The target is a BolA family transcriptional regulator from Alphaproteobacteria, or possibly one domain of it. The binder is a nanobody (VHH) of 124 residues, with binding loops CDR1, CDR2 and CDR3.

Target sequence: MTVKKNIEKKLNNQLQPTLLEVIDESALHAGHAHSRPEGETHFRVRVASSAFNDISRIAAHRMVHDIIKDELSGPIHALSLETIKP

Starting nanobody: QVQLVESGGGLVQPGGSLRLSCAASGFTSSIITMAWFRQAPGKEREGVSWLNIKGGITTYVDSVKDRFTISRHNANNTVYLQMNMLKPEDTAIYYCAATALITIDFDEELYEYWGQGTQVTVSS

Predicted complex (target, then binder):
Amino acid sequence: MTVKKNIEKKLNNQLQPTLLEVIDESALHAGHAHSRPEGETHFRVRVASSAFNDISRIAAHRMVHDIIKDELSGPIHALSLETIKP
Amino acid sequence: QVQLVESGGGLVQPGGSLRLSCAASGFTSSIITMAWFRQAPGKEREGVSWLNIKGGITTYVDSVKDRFTISRHNANNTVYLQMNMLKPEDTAIYYCAATALITIDFDEELYEYWGQGTQVTVSS
Repeated sequence: MTVKKNIEKKLNNQLQPTLLEVIDESALHAGHAHSRPEGETHFRVRVASSAFNDISRIAAHRMVHDIIKDELSGPIHALSLETIKP
Repeated sequence: QVQLVESGGGLVQPGGSLRLSCAASGFTSSIITMAWFRQAPGKEREGVSWLNIKGGITTYVDSVKDRFTISRHNANNTVYLQMNMLKPEDTAIYYCAATALITIDFDEELYEYWGQGTQVTVSS
């Protein structure tokens, strides 16, 4: 299963989001010519969930980081994350 | 917890160069992203550059691209900002910031640790 699919599965299961976008943007960030790993190193994630209600933005970011920590400890080098209150 | 100390600021003529340093100490093993921000007189603080120490990935705001270089010294947890071809509009207090998050964002709210700042003045 791809890193993208693992992220989608985990966020869907844990956050029951009303919006979920997981986009591998590794090709858009290929400015590091000497370190061009295989894809799935740069992700854009937009997630809307009521789980983010009544918590700070940094707490919502930490929640997402905790959910997908296995993927972030692997080849993922960068994450653009938008946490949305529905 | 984590302490960030900036150094290397000063007064320089237009076209000159400065190298800023940010030394991280304390509980530094959790830091993933380090960044430079700056605040010019009468303006809001803005991001300048960041470096993801996991992958060595760097980003710059367009106004400093090709003039500034962010780099890291692995042994010392020190991040540098080499500033070349300095202009009067680069005059600002420069802040080092750090977070445990993997981010490519210049959003100040995501940065957990901040230095006291170092003044850079570019004046003829």

The target's site includes the helical residues Arg57, Ile58, His61, Arg62, His65, Leu72 and Ser73, the loop residues Ile76 and His77, and the strand residues His42 and Ala78 through Glu82. Numbering is sequential along each chain, without an antibody scheme.

Every structure and change in binding here is computed, and none is confirmed by measurement. Each round swaps nanobody residues in the best design so far, beginning with the starting sequence, which has no reliably modelled binding position.

## Round 1

Q: Would Asn52Trp and Ile57Leu in CDR2, with Leu101Asn in CDR3, be expected to mature affinity?

A: No, they erode predicted affinity, and the starting design stays. Neither version settles convincingly on the target, so contacts cannot explain the difference.

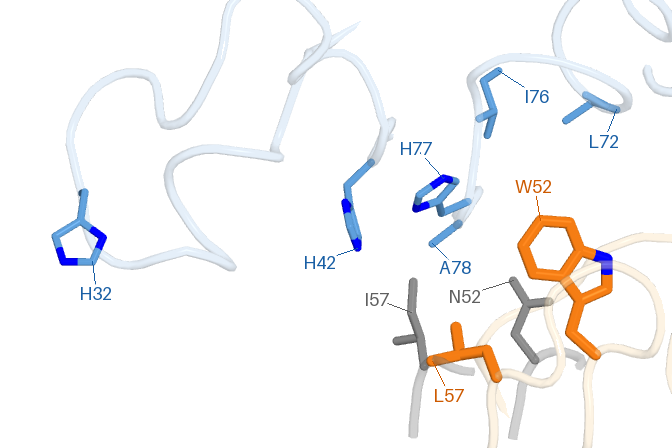
Ile57Leu and Asn52Trp near target His42, Leu72 and His77, with old side chains gray, new ones orange and target residues blue. Dashes in these pictures mark polar contacts in a single prediction; the text counts only contacts that most of the models share.

## Round 2

Q: Do Gly55His in CDR2, with Ile102Leu and Asp107Tyr in CDR3, weaken or strengthen the modelled grip?

A: They strengthen it, and all three carry forward. A defined interface appears. His55 rests against target His77, while Leu102 touches Ile76 and His77 and hydrogen-bonds through its backbone to His65. Tyr107 lies against target Arg57 and His61, partners that suit an aromatic ring. No single swap can claim the gain.

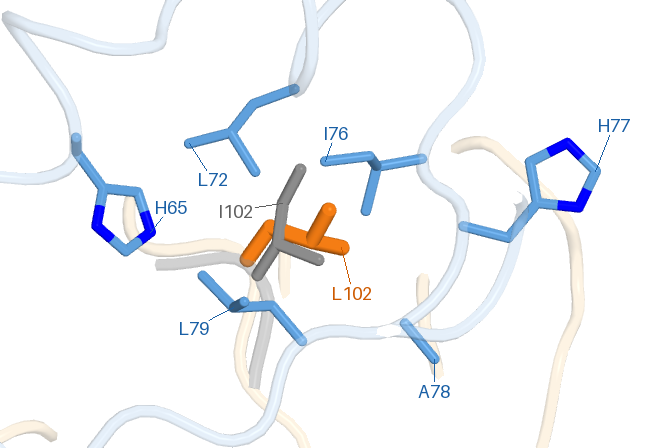
Ile102Leu beside target His65, Ile76 and His77.

## Round 3

Q: Is Leu101Gln in CDR3 predicted to be affinity-enhancing, affinity-reducing or neutral?

A: Strongly affinity-reducing, so it is dropped. Leu101 nestles against target Arg62 and His65, whereas the glutamine variant has no dependable placement. Arginine's carbon chain and histidine's ring offer surfaces for nonpolar packing, which a polar amide probably serves poorly.

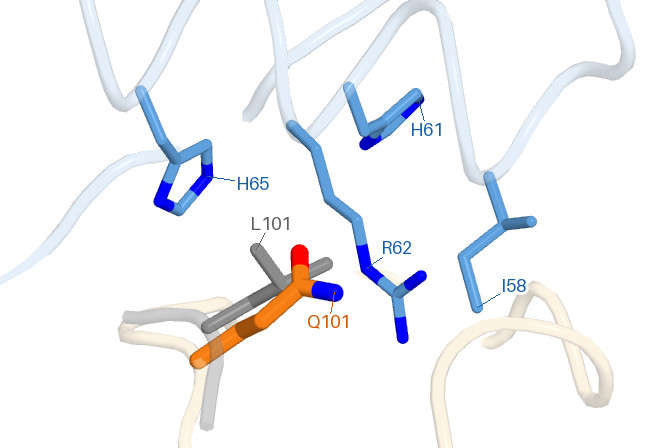
Leu101Gln beside target Arg62 and His65.

## Round 4

Q: Would His55Thr in CDR2, with Leu102Ile and Thr103Ile in CDR3, count as maturing affinity?

A: No, predicted affinity falls sharply, and the swaps are discarded. Beforehand, His55 meets target His77, Leu102 meets His65, Ile76 and His77, and Thr103 grazes Leu79. Afterward, the docking is uncertain. Losing a ring and adding branches close to the backbone could both spoil the fit.

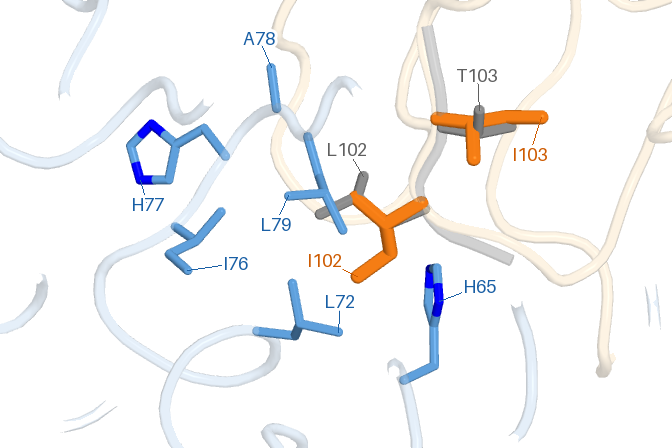
Leu102Ile and Thr103Ile near target His65, Ile76, His77 and Leu79.

## Round 5

Q: Do Leu101Lys, Ile104Leu and Leu110Thr, all in CDR3, loosen or tighten the predicted hold?

A: They loosen it greatly and are not kept. The variant has no clear binding position. Previously, Ile104 lies along target Ala78 to Ser80, pairing backbones with Leu79, and Leu110 covers Arg57, Ile58 and His61. Lys101 may be repelled by target Arg62, and Thr110 offers less nonpolar surface, but their effects cannot be separated.

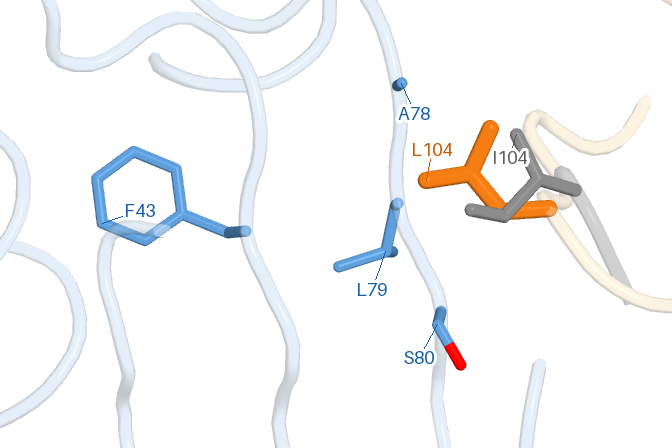
Ile104Leu, laid onto the earlier design's pose, near target Ala78, Leu79 and Ser80.

## Round 6

Q: How should Leu110Ile in CDR3 be classified: enhancing, reducing or neutral for predicted affinity?

A: Enhancing, and it joins the best design so far. Ile110 keeps leucine's contacts with target Arg57 and His61 but gives up Ile58. Its shape may suit this helix better, though the contacts alone do not explain the gain.

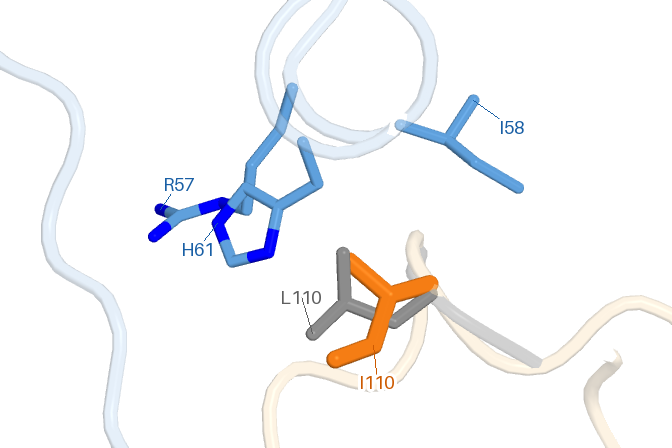
Leu110Ile beside target Arg57, Ile58 and His61.

## Round 7

Q: Would Ile57Val in CDR2 be an affinity-maturing change?

A: No, predicted affinity stays about flat, and isoleucine remains. The nanobody's Ile57 leans on target His77, while the shorter valine only brushes His42 and His77. That packing apparently contributes little.

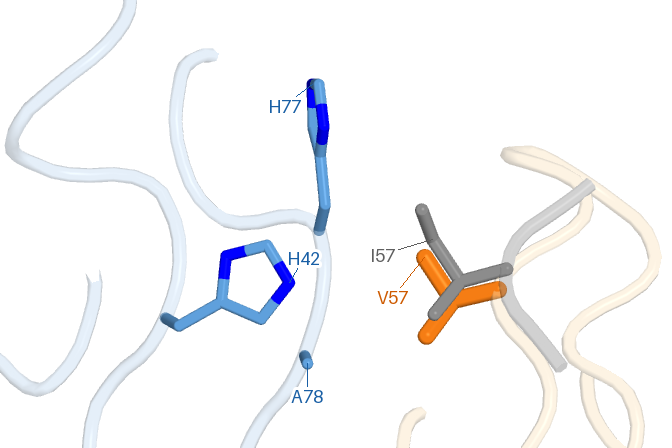
Ile57Val near target His42 and His77.

## Round 8

Q: Is the computed grip weaker or stronger with Ile57Leu in CDR2, plus Leu102His and Asp105Thr in CDR3?

A: Far weaker, so none is retained. Before the swaps, Ile57 touches target His77, Leu102 fits against Ile76 to Ala78, and Asp105 hydrogen-bonds to Ser80 and the backbone of Leu81. The variant cannot be placed reliably. A polar ring at 102 or the missing carboxylate at 105 could be responsible.

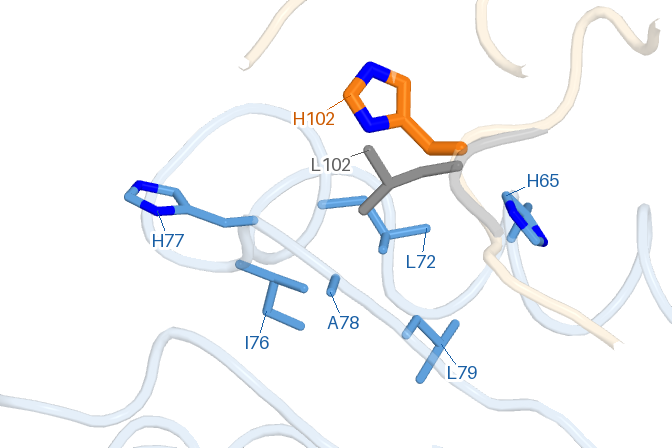
Leu102His among target His65, Ile76, His77 and Ala78.

## Round 9

Q: Are Leu101Thr, Thr103Asp and Asp105Glu in CDR3 together enhancing, reducing or neutral for affinity?

A: Heavily reducing in the prediction, and they are set aside. No clear arrangement replaces Leu101's packing on target Arg62 and His65, Thr103's light touch on Leu79, or Asp105's bonds to Ser80 and Leu81. Another polar residue at 101 echoes round 3, although the other swaps may contribute.

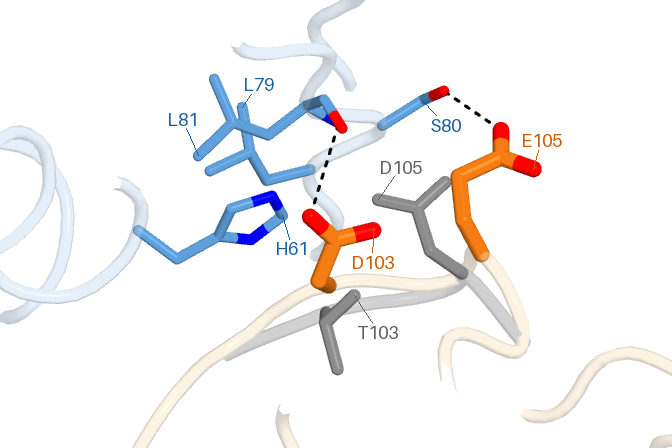
Asp105Glu and Thr103Asp near target Leu79, Ser80 and Leu81.

## Round 10

Q: Would Lys54Asp in CDR2, with Leu102Ile and Asp105Glu in CDR3, mature affinity?

A: No, they severely erode predicted affinity and are left behind. Asp54 loses lysine's hydrogen bond to the backbone of target Ser73. Ile102 keeps His65 and Ala78 but trades Ile76 and His77 for Leu72. Glu105 still bonds to Ser80 but misses Leu81's backbone, suggesting that length matters even when charge is preserved.

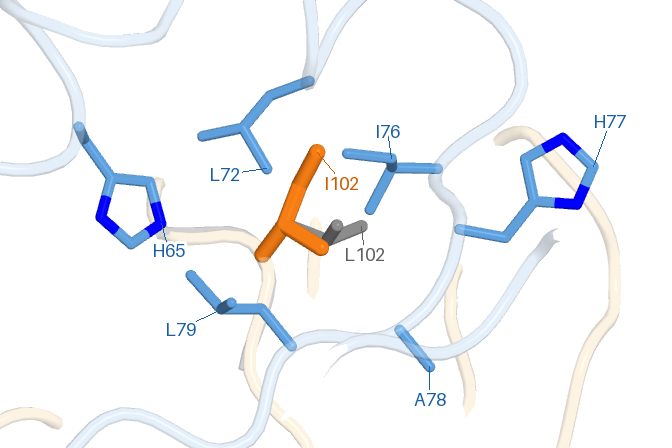
Leu102Ile among target His65, Leu72, Ile76, His77 and Ala78.

## Round 11

Q: Do Asn52Gly and Ile57Leu in CDR2, with Tyr107Glu in CDR3, weaken or strengthen predicted binding?

A: They weaken it, so the best design so far stands. Gly52 loses asparagine's hydrogen bond to the backbone of target His77, while Leu57 still touches that residue. Glu107 forms a salt bridge with target Arg57 but lacks tyrosine's contact with His61, and the nanobody's Ile110 loses Arg57. The new charge pair apparently cannot offset these losses.

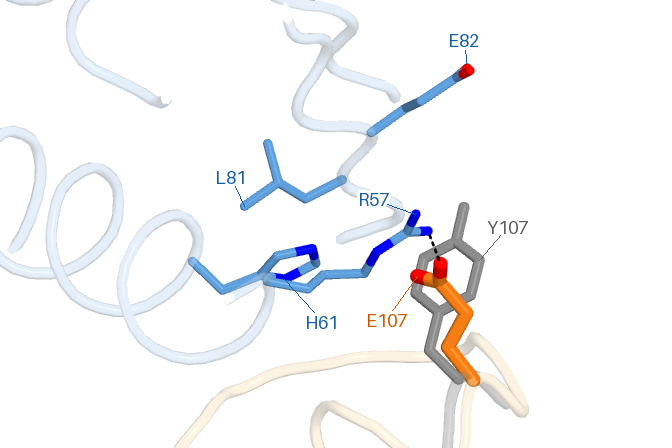
Tyr107Glu beside target Arg57 and His61.

## Round 12

Q: Where do Ile32Lys in CDR1, Asn52Ser in CDR2 and Ile104Thr in CDR3 fall: enhancing, reducing or neutral?

A: They enhance predicted affinity, and all are adopted. Position 32 has no lasting target contact either way, and Ser52 gives up the bond to target His77. Thr104 stops packing on target Ser80 but keeps Ala78 and the backbone pairing with Leu79, adding hydrogen bonds to the backbone of Leu79 and Ser80. A hydroxyl plausibly suits this strand edge, though its effect is not isolated.

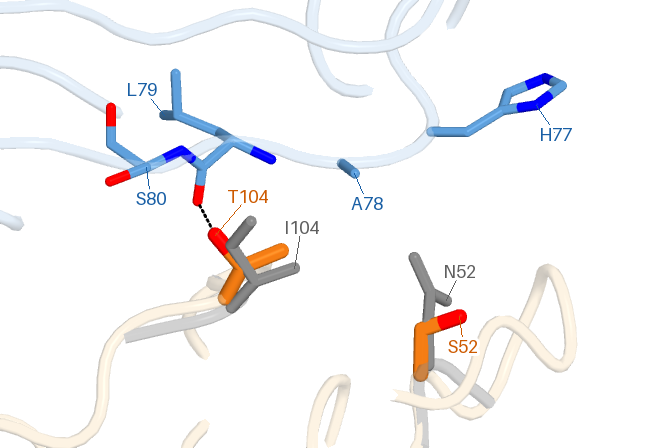
Ile104Thr and Asn52Ser near target His77, Ala78, Leu79 and Ser80.

## Round 13

Q: Would Trp50His in CDR2 qualify as affinity-maturing?

A: Yes, it matures predicted affinity and is kept. Neither side chain touches the target consistently, so contacts offer no explanation. The smaller ring might help indirectly, by changing how neighboring loops sit.

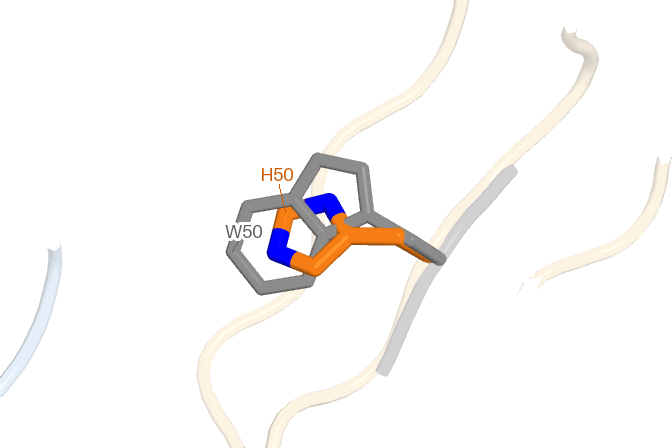
Trp50His, with no target residue close enough to be drawn.

## Round 14

Q: Does Thr103Met in CDR3 weaken or strengthen the modelled grip?

A: It weakens it greatly, and threonine stays. Thr103 only skims target Leu79, whereas methionine presses against His61. Elsewhere, Ile110 gains target Ile58, but Leu102 loses Ile76. The longer side chain may nudge the loop out of its preferred fit despite adding contacts.

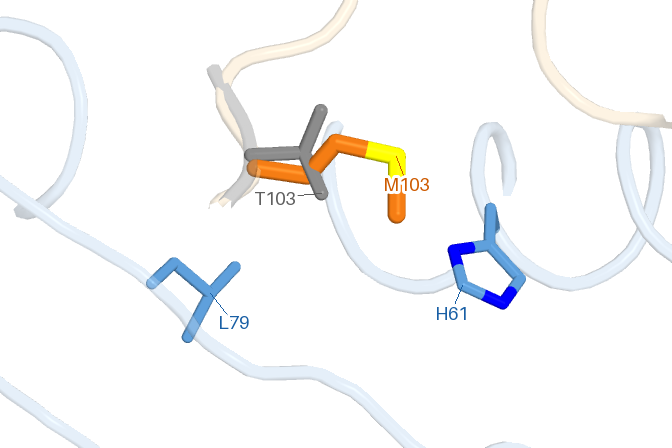
Thr103Met near target His61 and Leu79.

## Round 15

Q: Is Ile110Asp in CDR3 expected to enhance affinity, reduce it or leave it unchanged?

A: It is predicted to reduce it drastically and is rejected. Ile110 sits against target Arg57 and His61, but with aspartate the nanobody finds no definite position. Even beside an arginine, nonpolar packing seems more valuable here than opposite charge.

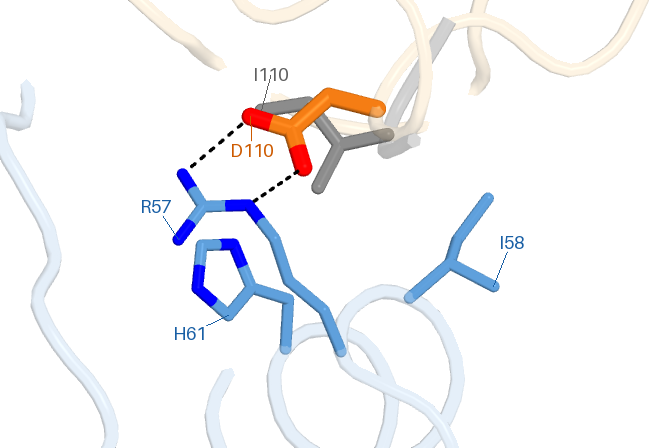
Ile110Asp beside target Arg57, Ile58 and His61.

## Round 16

Q: Would Leu102Val, Thr103Met and Glu112Val in CDR3 be considered affinity-maturing?

A: No, predicted affinity drops steeply, and none carries forward. Val102 keeps the backbone bond to target His65 but exchanges Ile76 and His77 for Leu72. Met103, already unfavorable alone, just grazes His61 and Leu79. Glu112 packs against target Ile58 and forms a salt bridge with Arg62, while the uncharged valine merely brushes both.

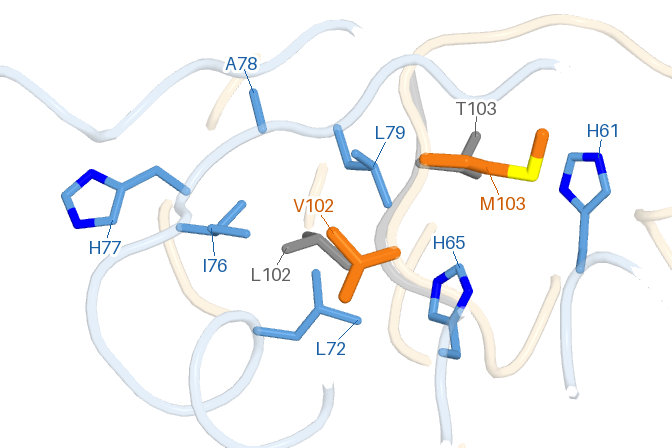
Leu102Val and Thr103Met near target His61, His65, Leu72, Ile76 and His77.

## The resulting design

The best design overall comes from round 13 and carries Ile32Lys, Trp50His, Asn52Ser, Gly55His, Ile102Leu, Ile104Thr, Asp107Tyr and Leu110Ile. It is predicted to bind far better than the start, with a confidently modelled interface.

Its sequence: QVQLVESGGGLVQPGGSLRLSCAASGFTSSIKTMAWFRQAPGKEREGVSHLSIKHGITTYVDSVKDRFTISRHNANNTVYLQMNMLKPEDTAIYYCAATALLTTDFYEEIYEYWGQGTQVTVSS

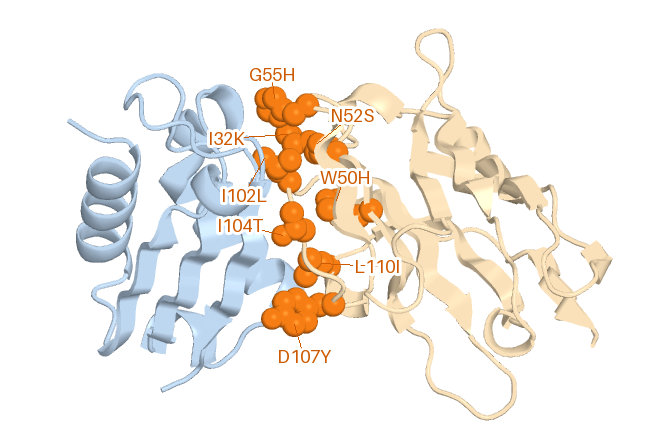
The whole final complex, with the target pale blue, the nanobody pale orange and side chains that differ from the start as orange spheres.

## What this target wants

The predictions favor an interface carried mainly by CDR3. Against the target's helix, they favor nonpolar Leu101 on Arg62 and His65, with Ile110 and aromatic Tyr107 on Arg57 and His61. Acidic Glu109 and Glu112 add salt bridges to target Arg57 and Arg62, respectively.

Toward the target's loop and strand, the favored set is Leu102 on Ile76 and His77, a small Thr103, Thr104 pairing with Leu79, and the short Asp105 bonding to Ser80 and Leu81. CDR2 supports this with Lys54 at target Ser73, and His55 and Ile57 at His77. Histidine is preferred to tryptophan at 50, without direct contact.

Single swaps argue most clearly against glutamine at 101, methionine at 103 and aspartate at 110. Combined swaps caution, less certainly, against replacing Leu102 or lengthening Asp105. Overall, the predictions favor preserving the packing against the target's arginines and histidines, and avoiding trading it for polar or charged groups.